The starting design is an antibody Fv modelled against a bacterial DUF4160 domain-containing protein. Its heavy chain (HC) lies across a target helix and the neighbouring strand, while its light chain (LC) reaches the loops alongside.

Target sequence: MTTKERFRDKYRLELRERDHGPAHVHLVGGEIDVIIYLDSLLSEGTWPKGLRQEVLNWIEQHRTQLMEDWKQWHP

Starting design: VH: QVQLVQSGAEVKKPGASVKVSCKASGYTLTFQFIEWVRQAPRQGLEWMGEILLVLNVTRLNQKFKDRVTMTRDTSTSTVYMELSSLRSEDTAVYYCAREEDEHQLEYWGQGTLVTVSS VL: DIVMTQTPLSLSVTPGQPASISCRSSQSLRVSPDDQLLYWYLHKPGQPPQLLIYEGSNRASGVPDRFSGSGSGTDFTLKISRVEAEDVGVYYCMQGYQPPITFGGGTKVEIK

In silico complex, binder last:
């Protein structure tokens, strides 16, 4: 897995090389594990309060690179 | 100020479809979700699904299977919920609601009564 | 689906007296030590639902301080310290933990 960004100094946005299914990343930290799909920006799991807009904005700004990274790990 | 205004009441026959509109005004979030919730007579509240406006993607309650469709019109700031193959048990007040944070439904439309009668 | 169970089904309260409504979820709604994805709404006849409490214990904007939410995990309580005539309606708890979003069955509060 590869950390792509950090939020609030404790949450990591990760791309996991062994995951399957539609392209996605994980926001993790403490008890939080949010799966965010790159094509829809829909998510599974529960968000920390007030973080969803910031994280989705970052993902949208980097979507092309995240998709390329996903394809590299999941040809 | 945030405001959600819904279309007026409708009377439908079983087997028909209904399309309820929800027009938003005021500020919006970049990744704005609009929720749909209904209440049948003498019943509780039931979540129908949500739409993410910027990408026009939806998540629907499986109870409605393929009977519900949610769409948007960005030029008019309007969201639509269409429920097909109507049954008498679909008689309800249908609400749109707006999230301020995930699942914090702070702003609600006035509601739209849909009556399904033979 | 997460099942939300409210008790009691109805309350008849003398004005000025306290009221307490219980909500139990079929699984934990906790996301962090201080965050419970549990919400309370008041639904008055002829009006849309009004958010009272978000994330277990936080009062929404404009909600009087006589309303308080508490609890964690699977057990939650809404308290009204002194019931007023304007508090009449049906109270619903809601879980925001996972789709489908589900509500409790409601608690009707009346003035006797």
């Amino acid at each position: 897995m590869t950390t792509k960004e950090r939020f609030r100094d404790k949450y990591r946005l990760e791309l996991r090389e062994r995951d399957h299914g539609p392209a996605h990343v994980h926001l993790v930290g403490g008890e939080i594990d949010v799966i965010i799909y790159l094509d829809s920006l829909l998510s599974e799991g529960t968000w920390p309060k007030g973080l969803r807009q910031e994280v989705l904005n970052w993902i949208e700004q980097h979507r092309t690179q995240l998709m390329e990274d996903w394809k590299q790990w999941h040809p | 100020q945030v405001q959600l205004v819904q279309s007026g009441a409708e009377v439908k026959k079983p087997g028909a479809s209904v399309k309820v509109s929800c027009k938003a005004s005021g500020y919006t979030l970049t990744f704005q979700f609009i929720e749909w919730v209904r209440q049948a007579p003498r019943q509780g509240l039931e979540w129908m699904g949500e739409i993410l406006l910027v990408l026009n993607v939806t998540r629907l309650n499986q109870k409605f299977k393929d009977r519900v469709t949610m769409t948007r019109d960005t030029s008019t700031s309007t969201v639509y919920m269409e429920l097909s193959s109507l049954r008498s048990e679909d008689t309800a007040v249908y609400y749109c609601a707006r999230e301020e944070d995930e699942h914090q439904l702070e702003y609600w439309g006035q509601g739209t009564l849909v009556t399904v009668s033979s | 689906d997460i099942v939300m169970t409210q008790t009691p089904l109805s309350l008849s309260v003398t004005p000025g007296q306290p009221a307490s409504i219980s909500c139990r979820s079929s699984q934990s709604l906790r996301v962090s030590p201080d965050d419970q994805l549990l919400y309370w709404y008041l639904h008055k006849p002829g009006q849309p639902p009004q958010l009272l409490i978000y994330e277990g214990s936080n009062r929404a904007s404009g909600v009087p301080d006589r309303f308080s939410g508490s609890g964690s995990g699977t057990d939650f309580t809404l308290k009204i310290s002194r019931v007023e005539a304007e508090d009449v309606g049906v109270y619903y708890c809601m879980q925001g933990y996972q789709p489908p979003i589900t509500f409790g069955g409601g608690t009707k509060v009346e003035i006797k």

All structures and binding outcomes here are computational predictions, and none has been measured. Residues are numbered sequentially along each chain, not by an antibody scheme, and those marked HC or LC belong to the binder.

HC Phe31 rests against the target's Leu41 and the helix face running from Gln53 to Glu60. HC Leu55, Val57 and Arg59 follow target residues Ser40 to Ser43, and HC Glu99 pairs with the target's Arg52.

What does LC p.Arg30Asn do in CDR-L1? It ranks about the same as the start. Arginine forms a salt bridge with the target's loop residue Glu31, whereas asparagine finds no lasting partner, so the bridge seems to contribute little.

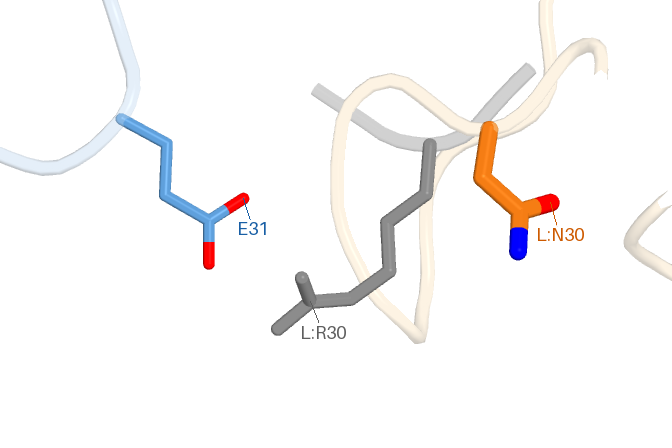
LC p.Arg30Asn near target Glu31, with the old side chain gray, the new one orange and the target's residues blue. Only one of the repeated predictions is pictured each time, with dashes for its possible hydrogen bonds; the discussion ignores those that don't recur across predictions.

How does HC p.Leu55Ile fare in CDR-H2? It ranks far worse. Leucine lies against the target's Ser40 and Leu41, but the mutant cannot be placed reliably. Isoleucine branches closer to the backbone, so shape may matter here as well as hydrophobicity.

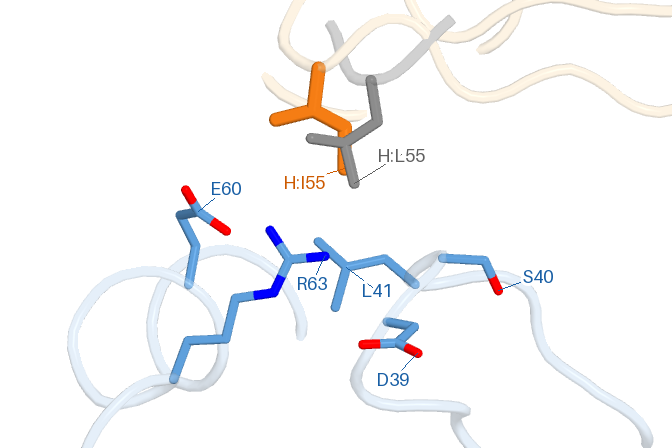
HC p.Leu55Ile with target Asp39, Ser40, Leu41, Glu60 and Arg63.

What about HC p.Arg59Asn, further along that loop? It comes out far behind in the prediction. Arginine hydrogen-bonds to the target strand's backbone at Ser43. Asparagine is probably too short to do so, although the mutant's placement is too uncertain to tell.

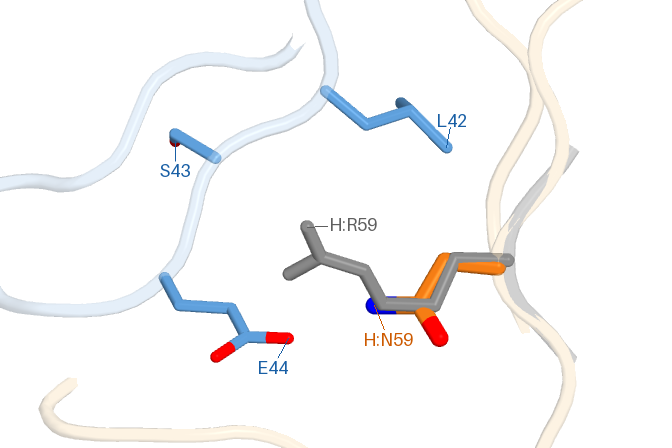
HC p.Arg59Asn, overlaid on the earlier design's pose, with target Leu42, Ser43 and Glu44.

Does LC p.Tyr97Arg in CDR-L3 move the ranking? It stays roughly level. Tyrosine only grazes the target's Thr46, and arginine hydrogen-bonds to it, but HC Glu102 loses its packing against target Arg52. The two changes may offset each other.

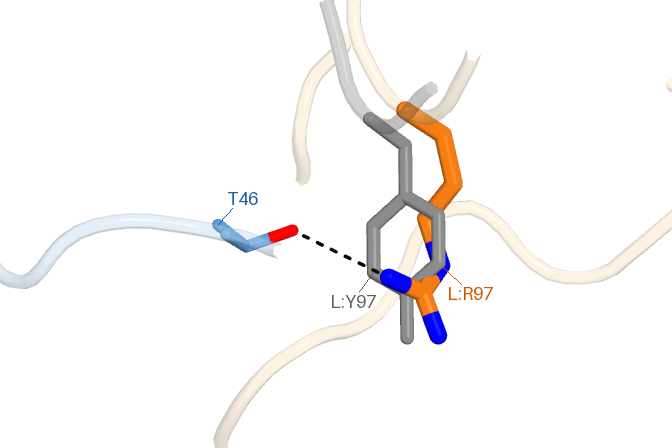
LC p.Tyr97Arg beside target Thr46.

What follows from HC p.Val57Ser in CDR-H2? It is expected to help, and this mutant becomes the best design so far. Serine keeps valine's contacts with the target's Ser40 and Leu42 and adds a hydrogen bond to the Ser40 backbone. A small hydroxyl side chain plausibly suits this spot, where a target loop enters the strand.

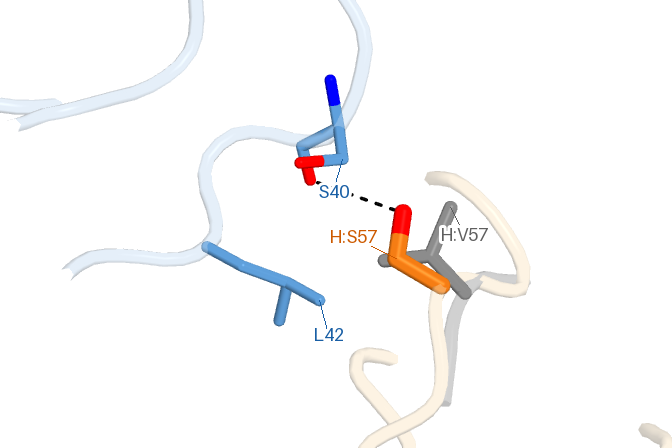
HC p.Val57Ser with target Ser40 and Leu42.

With that serine carried forward, where does HC p.Leu52Gln + LC p.Asn58Trp land? It ranks far lower. Beforehand, HC Leu52 just brushes the target's Ser40 and Leu41, as LC Asn58 does its Lys49. The mutant has no trustworthy pose, and such faint contacts neither explain the drop nor single out either mutation.

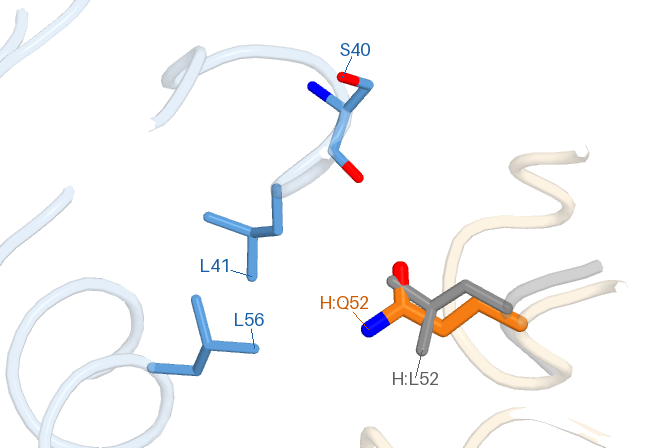
HC p.Leu52Gln with target Ser40, Leu41 and Leu56.

How does HC p.Leu55Ser compare? It ranks worse. Serine trades leucine's packing on target Ser40 and Leu41 for a hydrogen bond to the Ser40 backbone. HC Leu52 now meets target Leu41 and Leu42, but HC Phe31 loses Leu41, and LC Glu55 no longer packs against target Lys49. The new contacts apparently cannot replace leucine's nonpolar fit.

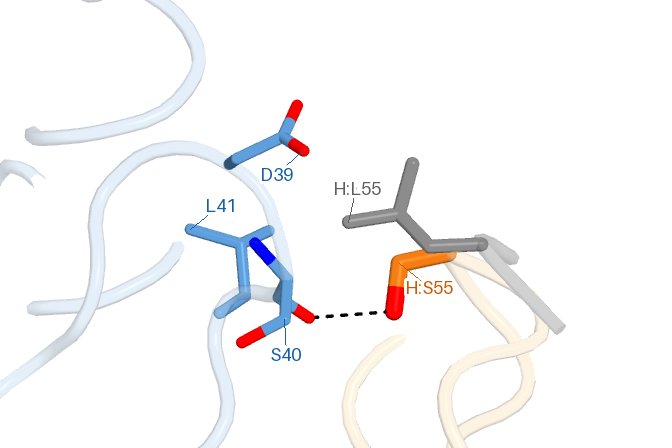
HC p.Leu55Ser with target Asp39, Ser40 and Leu41.

And HC p.Leu29Gln + HC p.Leu55Trp? The pair is expected to hurt. Glutamine preserves the CDR-H1 contact with target Gln53, while tryptophan spreads beyond the target's Ser40 and Leu41 to Asp39, Glu60 and Arg63. A wider footprint need not be a better one, though the two mutations' effects cannot be separated.

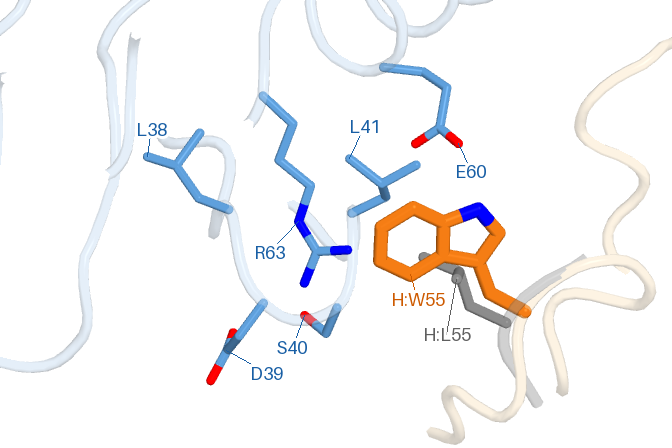
HC p.Leu55Trp with target Leu38 to Leu41, Glu60 and Arg63.

What happens with LC p.Arg30Lys? The ranking is essentially unchanged. Lysine keeps the positive charge but loses the salt bridge to target Glu31, again suggesting that this pairing is dispensable.

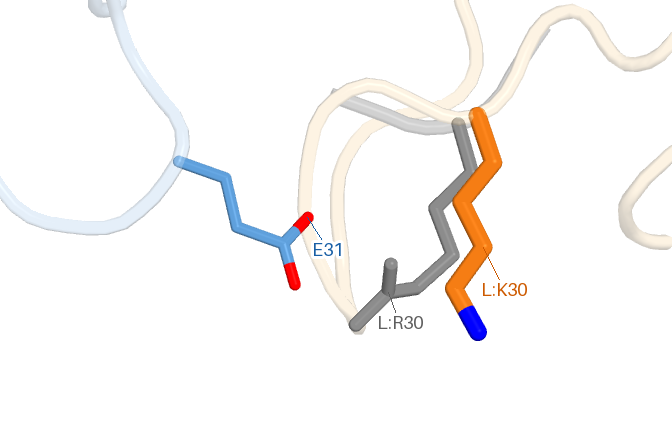
LC p.Arg30Lys near target Glu31.

Where does HC p.Phe33Val + LC p.Arg30Val stand? It comes out behind in the prediction. The CDR-H1 ring covers the target's Leu42 and Arg52, whereas valine scarcely reaches Arg52. The LC bridge to target Glu31 also goes. Since losing that bridge is tolerated in other mutants, the missing ring is a plausible cause, but neither mutation is tested alone.

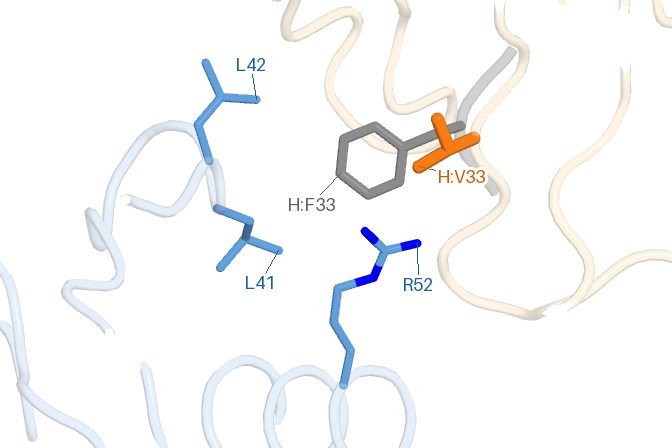
HC p.Phe33Val with target Leu41, Leu42 and Arg52.

What is the effect of LC p.Leu37Val in CDR-L1? It ranks better and joins HC Ser57 in the best design so far. Both side chains touch the target's loop residue Thr46. Elsewhere, HC Thr30 regains a backbone hydrogen bond to target Gln53, and LC Glu55 loses its salt bridge with target Lys49. These shifts do not clearly explain the gain.

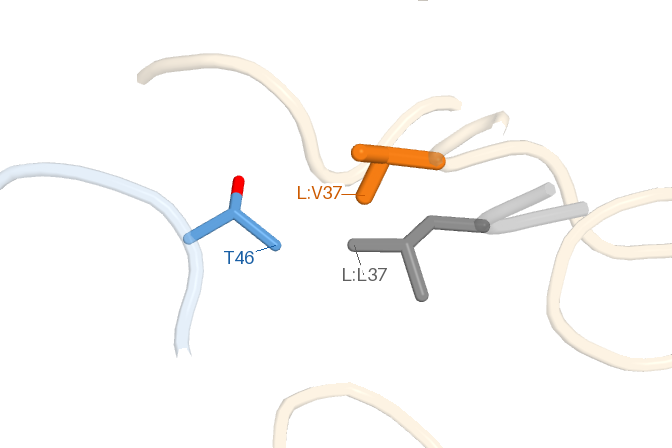
LC p.Leu37Val beside target Thr46.

How does the updated design respond to HC p.Ser57Asn? The mutant ranks far worse. Asparagine makes the same hydrogen bond to the target's Ser40 backbone and the same contacts with Ser40 and Leu42, and new contacts even appear elsewhere. The drop is therefore unexplained, though the larger amide may fit poorly where serine sits easily.

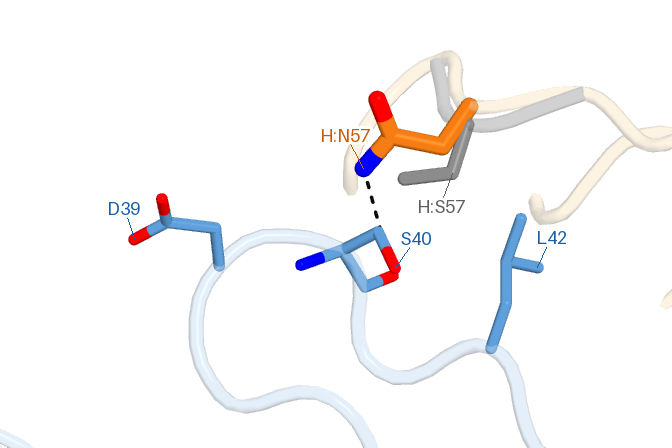
HC p.Ser57Asn with target Asp39, Ser40 and Leu42.

In CDR-H3, what does HC p.Glu102Asp do? It comes out about even. The shorter acid keeps the hydrogen bond to the target's Trp47 backbone, while its packing shifts from Trp47 to Thr46. Salt bridges form from HC Asp101 to target Arg52 and from LC Glu55 to target Lys49, with no evident net benefit.

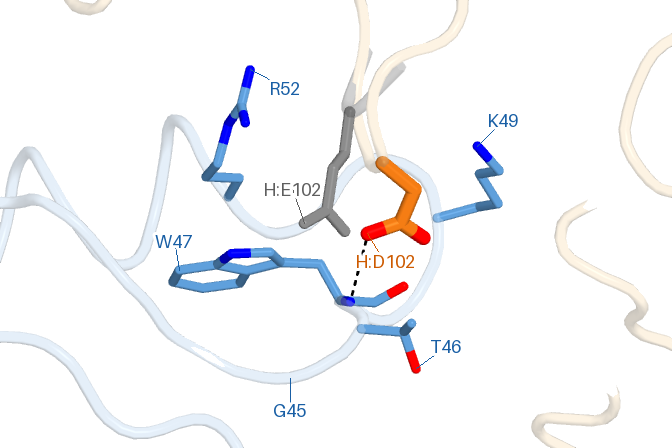
HC p.Glu102Asp with target Gly45, Thr46, Trp47, Lys49 and Arg52.

What of HC p.Asp101Asn + LC p.Tyr97Asp? This mutant ranks lower. HC Asp101 hydrogen-bonds to the backbone of target Gly50, while the neutral asparagine only skims Gly50 and Arg52. LC position 97 remains at the fringe of target Thr46. The lost bond, the relocated charge or both could be responsible.

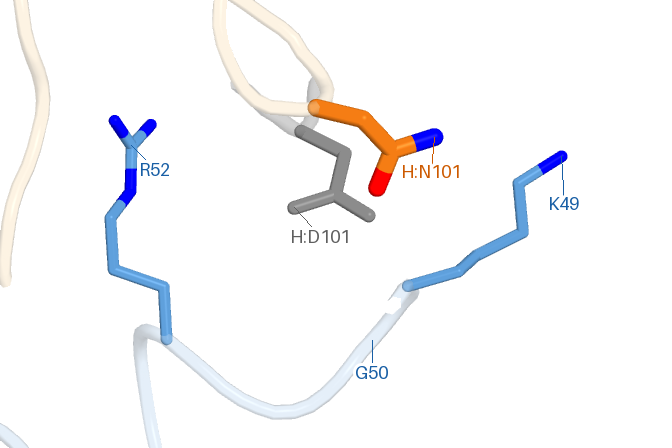
HC p.Asp101Asn with target Lys49, Gly50 and Arg52.

How does HC p.Thr30Lys + HC p.Asn56Gly turn out? It comes out ahead in the prediction, and both mutations are kept. In place of threonine's backbone hydrogen bond to target Gln53, lysine hydrogen-bonds to Asn57 and forms a salt bridge with Glu60, further along the target helix. HC position 56 has no stable contact before or after. The long, positive side chain looks well matched to this polar patch, but glycine could also help by changing how CDR-H2 bends.

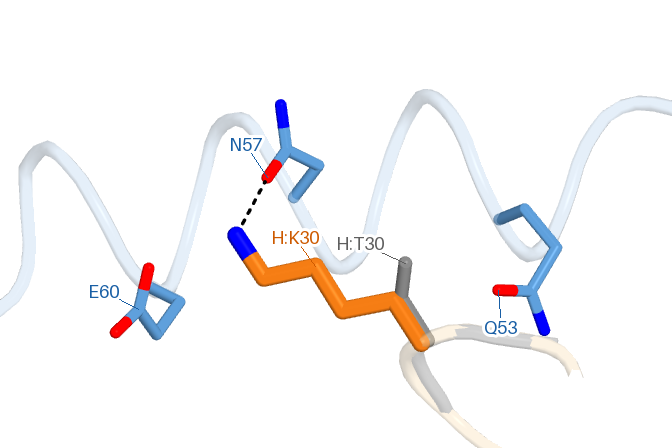
HC p.Thr30Lys with target Gln53, Asn57 and Glu60.

On that background, what does HC p.Phe31Asn + HC p.Glu99Asp bring? It ranks worse. Asparagine hydrogen-bonds to the target's Asn57 and Glu60, but of the ring's broad packing it retains only target Leu56, and HC Lys30 loses its bond to target Asn57. HC Asp99 still pairs with target Arg52. Lost packing may outweigh the polar gains, although the shortened acid could contribute too.

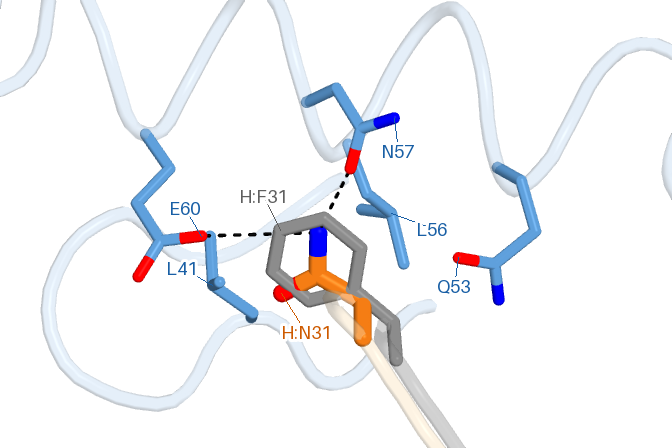
HC p.Phe31Asn with target Leu41, Gln53, Leu56, Asn57 and Glu60.

Where does HC p.Glu102Trp + LC p.Val37Leu rank? It roughly ties with the best design so far and is not kept. Tryptophan gives up the hydrogen bond to the target's Trp47 backbone and lies across Thr46, Trp47 and Arg52. Either residue at LC position 37 makes only glancing contact with target Thr46 here. Because the leucine reverses an earlier gain, opposing effects could be hidden in the tie.

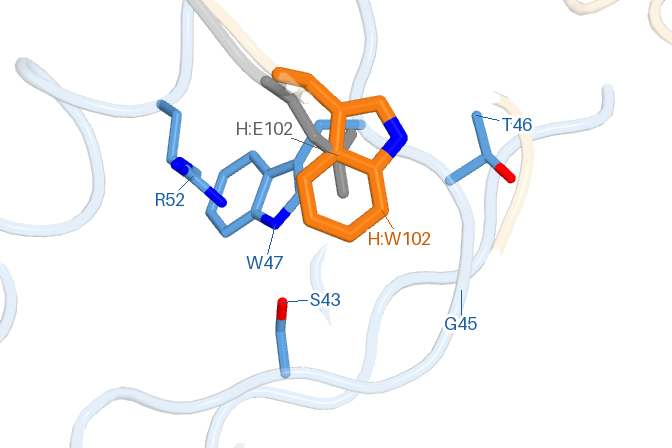
HC p.Glu102Trp with target Ser43, Gly45, Thr46, Trp47 and Arg52.

The best design overall carries HC p.Thr30Lys + HC p.Asn56Gly + HC p.Val57Ser + LC p.Leu37Val. It ranks far higher than the start, and its interface is predicted with confidence.

Final design: VH: QVQLVQSGAEVKKPGASVKVSCKASGYTLKFQFIEWVRQAPRQGLEWMGEILLVLGSTRLNQKFKDRVTMTRDTSTSTVYMELSSLRSEDTAVYYCAREEDEHQLEYWGQGTLVTVSS VL: DIVMTQTPLSLSVTPGQPASISCRSSQSLRVSPDDQVLYWYLHKPGQPPQLLIYEGSNRASGVPDRFSGSGSGTDFTLKISRVEAEDVGVYYCMQGYQPPITFGGGTKVEIK

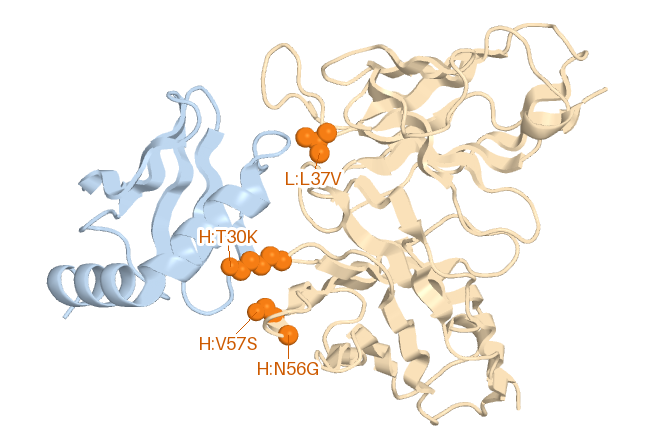
The whole final complex, with the target pale blue, the binder pale orange and side chains that differ from the start as orange spheres.

Along the target's Ser40 to Ser43 stretch, the predictions favor leucine at HC 55, a small hydrogen-bonding serine at HC 57 and a long arginine at HC 59 that reaches the backbone. Single mutations support these choices, as they do valine at LC 37. Against the helix and its preceding loop, the predictions favor aromatic rings at HC 31 and 33, lysine at HC 30 together with glycine at HC 56, and acids at HC 99 and 101 facing target Arg52 and Gly50. That evidence comes from paired mutations and is less certain.

LC 30, HC 102 and perhaps LC 97 leave room for variation. The changes to avoid, on these predictions, are reshaping HC Leu55, putting asparagine at HC 57 or 59, and probably shrinking the CDR-H1 rings. An added hydrogen bond looks most useful on this target when the packing around it is preserved.